User: How does the starting nanobody sit on its target, a Fic family protein from Pseudomonadota?

Target: MYPPSYPPSYPQAIKLLTSLNNYDNQVITRQEWMDLLGLKDSRNFRKVYLNPALTAGLIEMTIPDKPNSPNQQYRLTTLGKAVVK

Starting design: QVQLQESGGGLVQAGGSLRLSCAASGSDLSYTIVGWYRQAPGKEREFVAGIGVLDGTDYADSVKGRFTISRDNAKNTVYLQMNSLKPEDTAVYYCAVPRLLGARVRMRNLESYGYWGQGTQVTVSS

Backbone model:
Amino acid sequence: MYPPSYPPSYPQAIKLLTSLNNYDNQVITRQEWMDLLGLKDSRNFRKVYLNPALTAGLIEMTIPDKPNSPNQQYRLTTLGKAVVK
Amino acid sequence: QVQLQESGGGLVQAGGSLRLSCAASGSDLSYTIVGWYRQAPGKEREFVAGIGVLDGTDYADSVKGRFTISRDNAKNTVYLQMNSLKPEDTAVYYCAVPRLLGARVRMRNLESYGYWGQGTQVTVSS
């Protein structure tokens, strides 16, 4: 099931989530994810990809109590895993 | 069993162009990083160019502006367009993909790549 309002195109969203699903241990930092995707602009990545995926419930923080933690990582939710199946 | 096959190498005069291809089987290049590396005689294998899952690219400073990496997902193939070639570009060129995507995987990190092609020779005469 794909959330109705996800700002990246559907093919890009699938590639984003699939890259994390294929990632070892399925937990990734923002910088690791950007490197994997080939993206260099951190503000644009947060605005266009990261934050919308969080808002749509497709990914979640591993340290939700400290959103700005330098150790923050992201993983797929159950919904996010269902989307990339 | 991932297999990578480079092609398109050869002898070319300085200022000329070549296009290298890296065709893959056993791995869908749409969902991984792909790197091009080169090794000149007596030197270590060095990063040339990389392309990420969302087609973002990175280049070694020595080739920036002259080389272009691209991907054709329908053909499961990555290309390296090499323009304005110089004698110092002479090397065996390899394409490579990671065995696993993980915490130390970066386009520029040689140790990220676990599957390599056999290489294609590029020789640039002056």

Reply: With each chain numbered sequentially, CDR1's Tyr31 rests on target Lys15 and Thr18. CDR2's Val53 and Leu54 form backbone hydrogen bonds with target Leu36 and Leu37, while CDR3 lies against target Tyr23. All structures and outcomes here are computed predictions of the interface, not measurements.

User: With that as the reference, what does Gly52Ser+Thr57His do?

Reply: Gly52 grazes target Leu36, Leu37 and Gly38, and Thr57 has a backbone hydrogen bond to target Lys40. The pair is predicted to weaken binding greatly. No reliable pose emerges, and neither edit can be singled out.

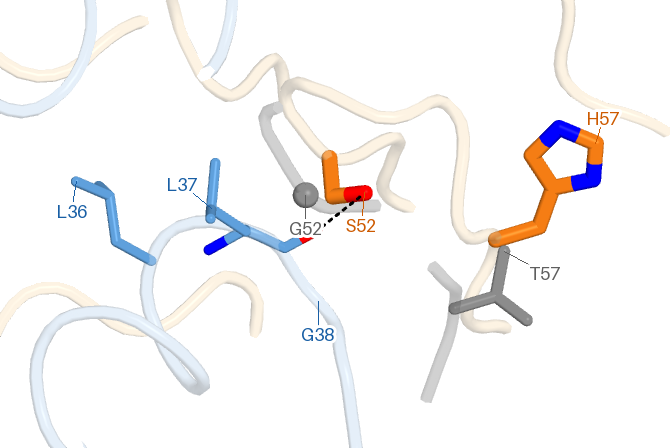
Gly52Ser+Thr57His near target Leu36, Leu37 and Gly38, with old side chains gray, new ones orange and target residues blue. Only one of the repeated predictions is pictured each time, with dashes for its possible hydrogen bonds; the text follows the consensus of the predictions, so the two can differ.

User: And Leu54Met+Leu101Trp+Gly102Val?

Reply: Leu54 lies against target Gln12, Lys15, Leu37 and Tyr49, Leu101 against Tyr23 and Leu36, and Gly102's backbone bonds to Tyr23. This mutant is a far poorer predicted binder. Its placement is uncertain, perhaps because two contact loops change together.

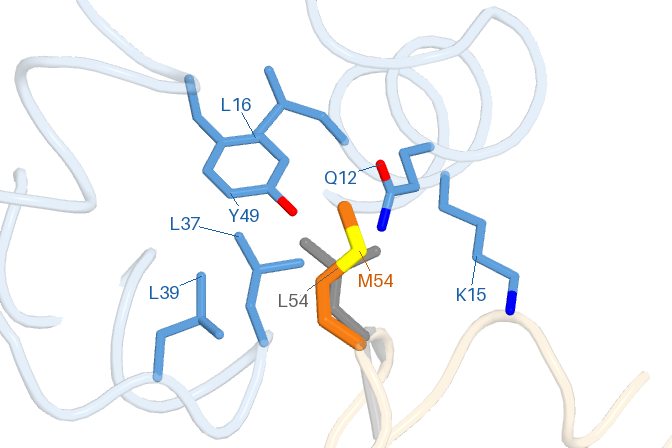
Leu54Met near target Gln12, Lys15, Leu37 and Tyr49.

User: What about Pro98Ala?

Reply: Pro98, in CDR3, has no lasting target contact. The edit is expected to enhance affinity and is carried forward. Alanine makes no steady contact either, but Val53 gains a backbone bond to target Leu37 and Leu101 loses its contacts. Removing proline's ring may let the loop resettle.

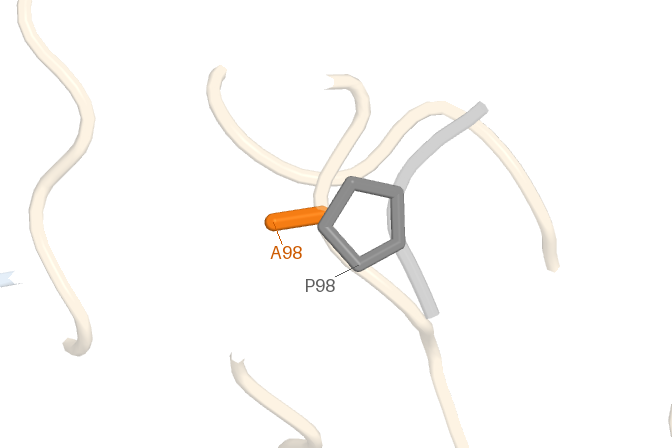
Pro98Ala, with no target residue close enough to draw.

User: Gly52Asp?

Reply: Gly52 only brushes target Leu36 through Gly38. Aspartate is expected to hurt badly. There is no dependable pose, possibly because a negative charge sits poorly beside leucines and backbone carbonyls.

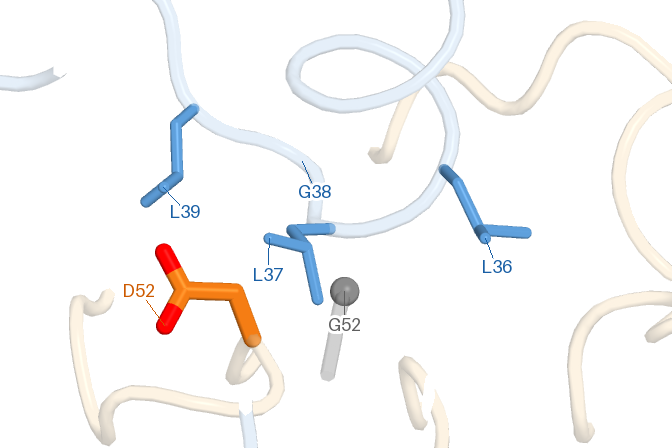
Gly52Asp near target Leu36 through Leu39.

User: How about Ile33Met+Gly52Thr?

Reply: Ile33 rests on target Leu36, which Gly52 skims. This mutant is predicted to bind much more tightly and becomes the reference. Met33 hardly reaches Leu36, but Thr52 hydrogen-bonds to the target's Leu37 backbone and nestles against Leu37 and Gly38. The pose shifts, adding bonds from Ser27 and Asp28 to target Asn22, and from Thr32 to target Tyr23. Threonine's hydroxyl and methyl plausibly suit this partly polar spot, though the edits share the credit.

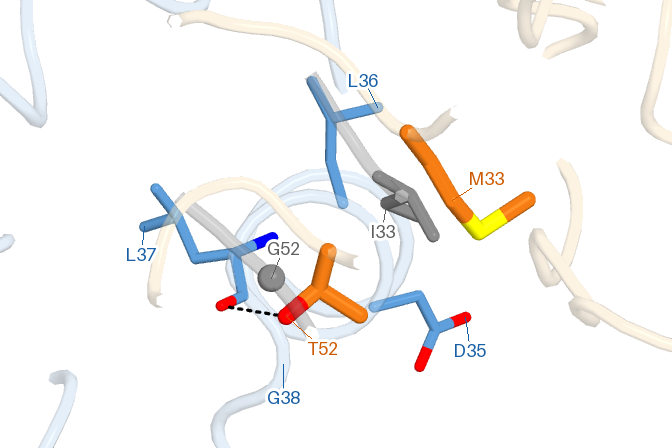
Ile33Met+Gly52Thr near target Asp35 through Gly38.

User: Val53Phe+Leu100Tyr+Ala103Arg?

Reply: Val53 contacts target Lys15, Leu36 and Leu37, Leu100 contacts Tyr23, Ile28 and Glu32, and Ala103's backbone bonds to Glu32. The combination is expected to reduce affinity sharply. It finds no convincing pose, and three larger side chains may crowd the interface.

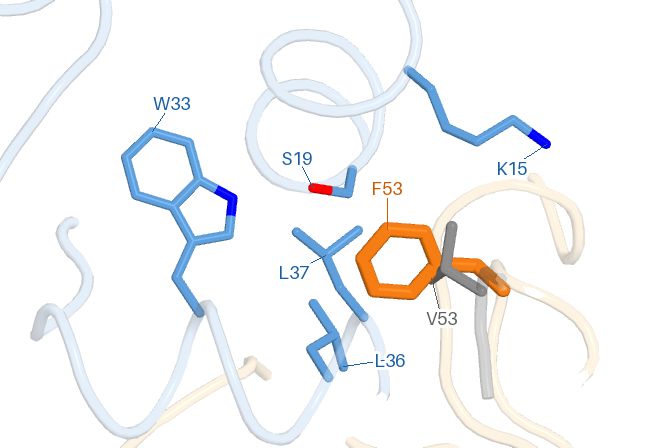
Val53Phe laid onto the earlier pose, near target Lys15, Leu36 and Leu37.

User: What happens with Arg104His+Val105Tyr?

Reply: Arg104 touches target Gln31 and forms a salt bridge with Asp35. Val105 lies on target Glu32 and Asp35, bonding to the latter through its backbone. Much weaker binding is predicted. The pose is unresolved, so lost charge and added bulk both remain possible causes.

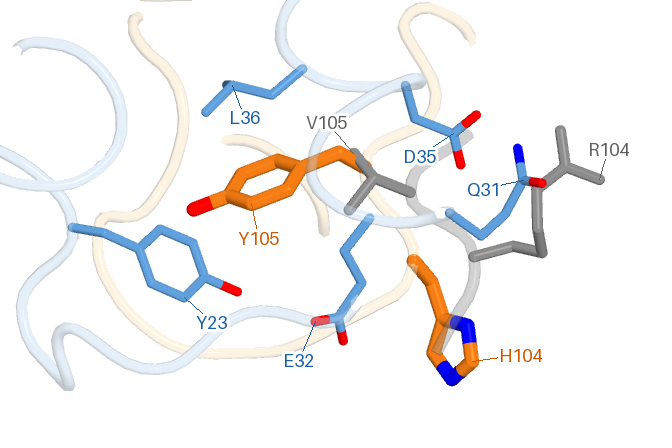
Arg104His+Val105Tyr near target Gln31, Glu32 and Asp35.

User: And Thr32Phe+Ala103Arg+Val105Gln?

Reply: Thr32 hydrogen-bonds to target Tyr23, while Ala103 and Val105 meet the helix bearing target Glu32 and Asp35. These edits are predicted to weaken binding severely. No trustworthy pose remains. Phenylalanine lacks threonine's hydroxyl, but that may be only part of the cause.

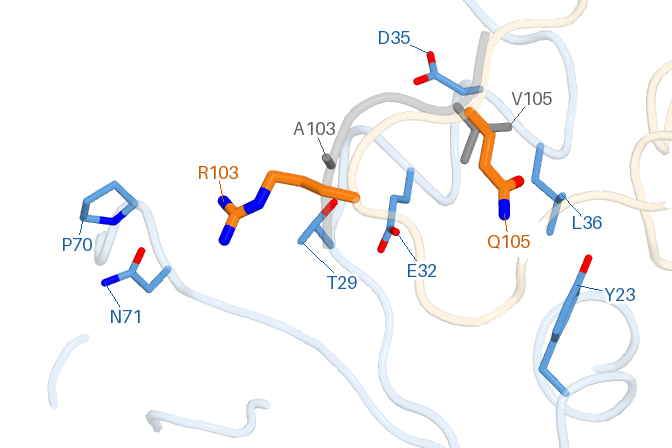
Ala103Arg+Val105Gln laid onto the earlier pose, near target Glu32, Asp35 and Leu36.

User: Leu54Ile?

Reply: Leu54 now touches target Lys15, Leu37 and Leu39, with a backbone bond to Leu37. Isoleucine makes a far poorer predicted binder, with no settled pose. Branching next to the backbone may disturb that bond or the local fit.

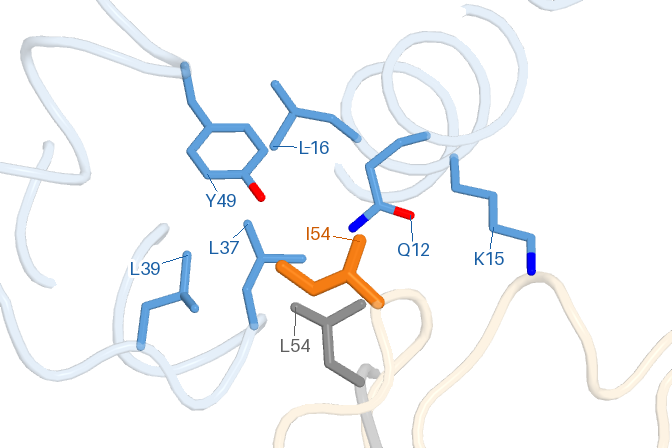
Leu54Ile near target Lys15, Leu37 and Leu39.

User: What about Arg104His alone?

Reply: Arg104 meets target Gln31 and Asp35. The mutant is predicted to bind much more weakly. Histidine keeps the Gln31 contact but loses the salt bridge, and CDR1 releases target Asn22 and Thr18. That wider rearrangement may matter more than the bridge.

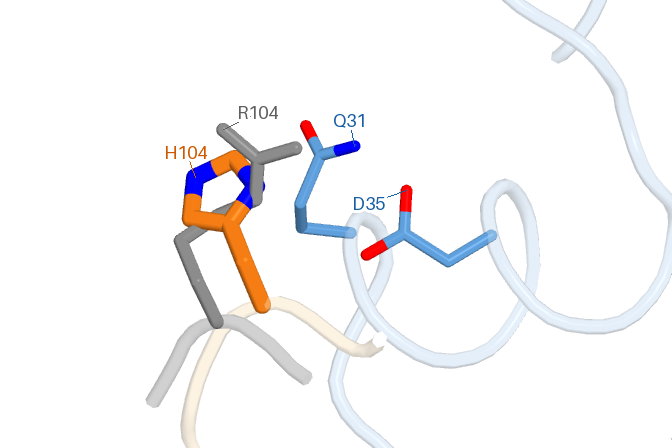
Arg104His near target Gln31 and Asp35.

User: Leu54Phe+Leu101Ser+Val105Leu?

Reply: Leu54 sits on target Lys15, Leu37 and Leu39, Leu101's backbone bonds to Glu32, and Val105 covers Glu32 and Asp35. The trio is predicted to strengthen binding and becomes the reference. Phe54 additionally reaches target Gln12 and Tyr49, Leu105 adds Leu36, and Ser101 keeps the backbone bond. Fuller nonpolar packing is a likely reason, though no edit is isolated here.

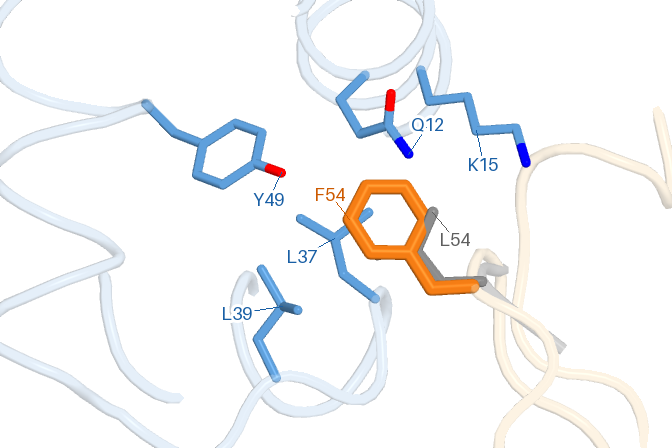
Leu54Phe near target Gln12, Lys15, Leu37, Leu39 and Tyr49.

User: Arg104Pro?

Reply: Arg104 still touches target Gln31 and pairs with Asp35. Predicted binding is essentially unchanged, and the reference stays. Proline keeps only the Gln31 contact, so the salt bridge appears dispensable here. The contacts don't explain why proline is tolerated when histidine, in the earlier reference, is not.

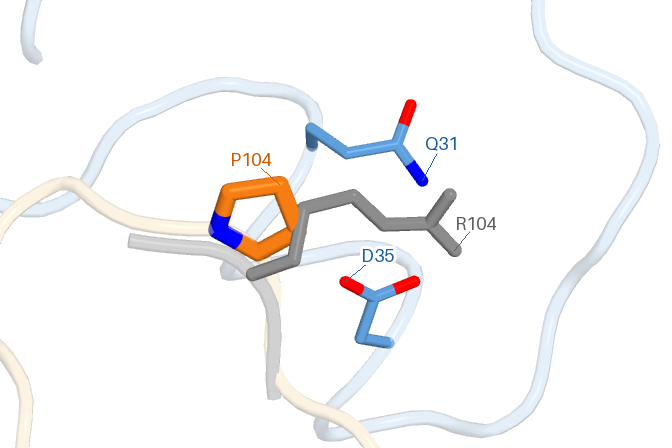
Arg104Pro near target Gln31 and Asp35.

User: And reverting with Leu105Val?

Reply: Leu105 covers target Glu32, Asp35 and Leu36. The reversion is expected to reduce affinity. Valine touches target Tyr23, Glu32 and Leu36 but loses Asp35, and CDR1's bonds to Asn22 and Tyr23 disappear. Leucine's longer reach probably helps hold the pose.

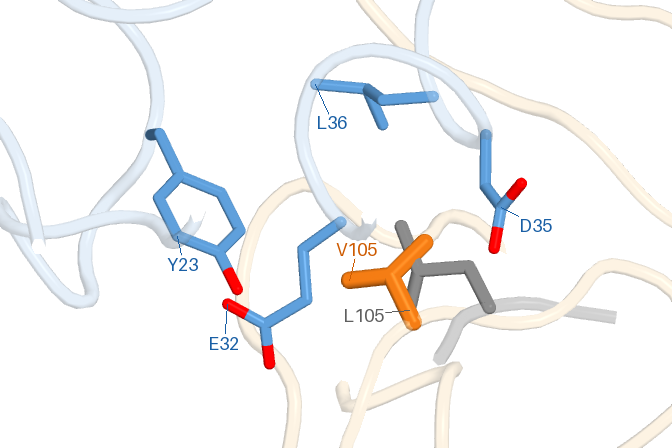
Leu105Val near target Tyr23, Glu32, Asp35 and Leu36.

User: Ala98Tyr+Leu100Val?

Reply: Ala98's backbone now bonds to target Tyr23, and Leu100 spans Tyr23, Ile28 and Glu32. The result is a much poorer predicted binder. Tyr98 makes no lasting contact, Val100 reaches only Tyr23, and CDR1 loses bonds to target Asn22 and Tyr23. Either added bulk or shortened reach could unseat the loop.

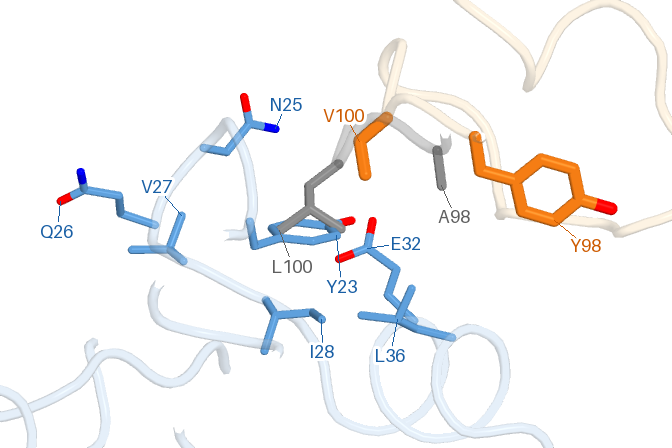
Ala98Tyr+Leu100Val near target Tyr23, Ile28 and Glu32.

User: How does Arg99Asn+Tyr115His fare?

Reply: Both original residues only graze target Tyr23. The pair is expected to hurt considerably. Asn99 touches target Asp24 and His115 hydrogen-bonds to it, so the new contacts don't account for the drop.

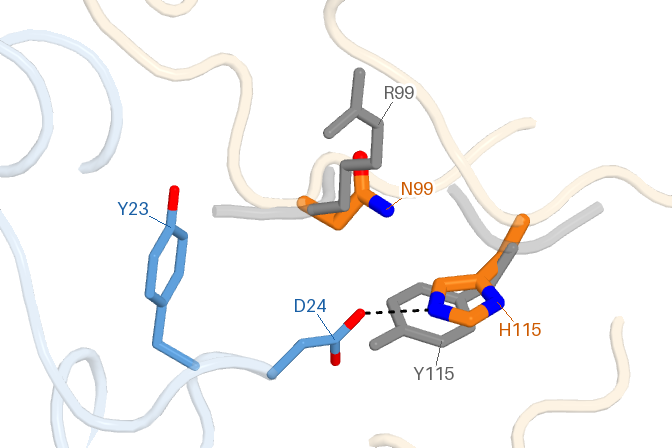
Arg99Asn+Tyr115His near target Tyr23 and Asp24.

User: Val53Leu+Leu105Ala?

Reply: Val53 fits against target Lys15, Leu36 and Leu37, and Leu105 against Glu32, Asp35 and Leu36. This mutant is predicted to bind far more weakly and lacks a credible pose. Leucine might crowd one site, or alanine underfill the other.

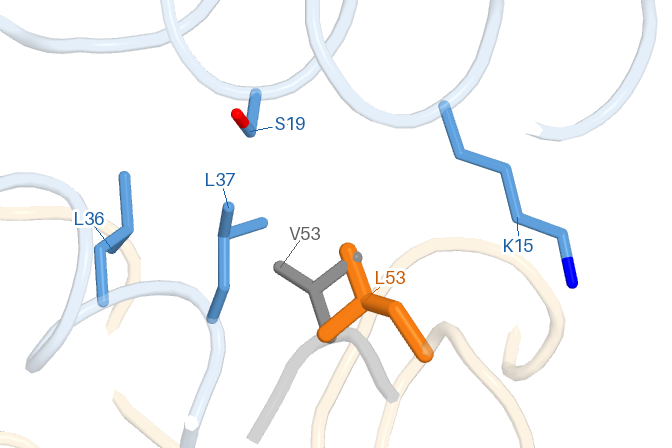
Val53Leu near target Lys15, Ser19, Leu36 and Leu37.

User: Tyr31Leu+Thr32Leu?

Reply: Tyr31 lies along target Lys15, Thr18 and Ser19, and Thr32 bonds to Tyr23. The edits are expected to reduce affinity greatly. No clear pose forms, perhaps because leucines offer neither a flat ring nor a hydroxyl to this polar surface.

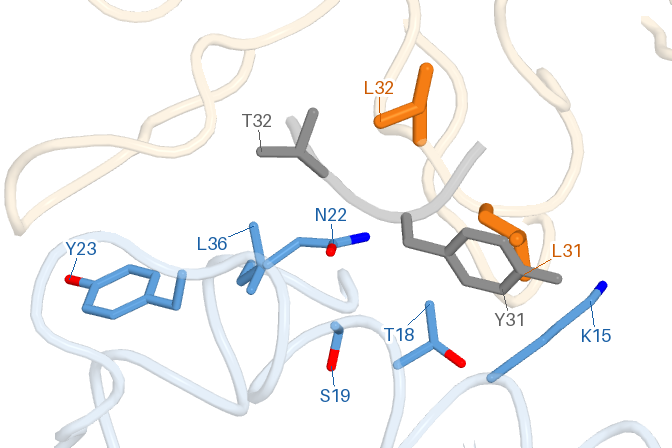
Tyr31Leu+Thr32Leu near target Lys15, Thr18, Ser19 and Tyr23.

User: Ser101Tyr?

Reply: Ser101 bonds to target Glu32 through its backbone. Predicted affinity holds about level, so the reference stays. Tyrosine keeps that bond, suggesting the side chain matters little here.

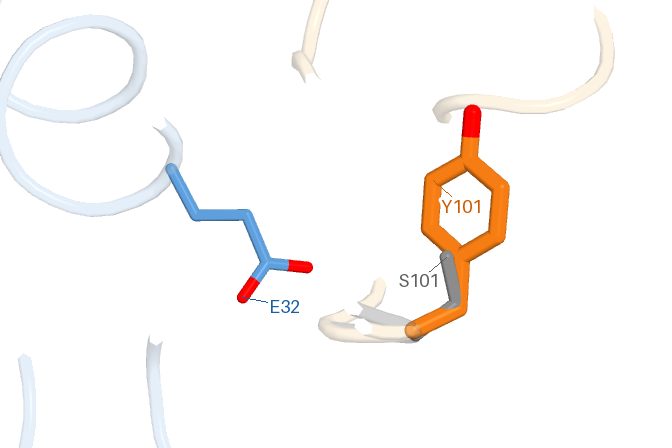
Ser101Tyr near target Glu32.

User: Which design comes out best overall?

Reply: The one carrying Ile33Met+Gly52Thr+Leu54Phe+Pro98Ala+Leu101Ser+Val105Leu. It has a confidently modelled interface and is predicted to bind far more tightly than the start.

Final design: QVQLQESGGGLVQAGGSLRLSCAASGSDLSYTMVGWYRQAPGKEREFVAGITVFDGTDYADSVKGRFTISRDNAKNTVYLQMNSLKPEDTAVYYCAVARLSGARLRMRNLESYGYWGQGTQVTVSS

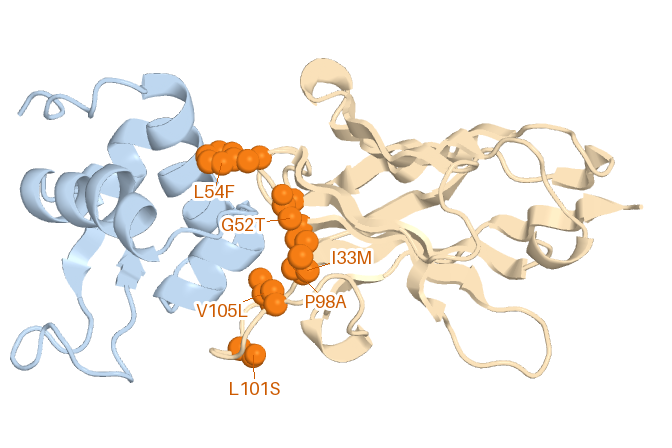
The final complex, target pale blue and binder pale orange, with changed side chains as orange spheres.

User: What does this target want from a binder?

Reply: The predictions favor nonpolar packing and backbone bonds around target Leu36 and Leu37. On the binder, that means small, uncharged Thr52, compact Val53 and aromatic Phe54, though their benefits are inferred from combined edits. Along the target's Glu32 and Asp35 helix, they favor leucine's reach at binder 105 and probably 100, with alanine at 98. In CDR1, they favor keeping Tyr31's ring and the bonds from Ser27, Asp28 and Thr32 to target Asn22 and Tyr23, which several weaker predicted binders lose.

Binder position 101 accepts serine or tyrosine, and 104 arginine or proline. The edits to avoid are aspartate at 52, isoleucine at 54, histidine at 104 and valine at 105. Larger residues at 32 and 53 also look risky, but appear only alongside other edits.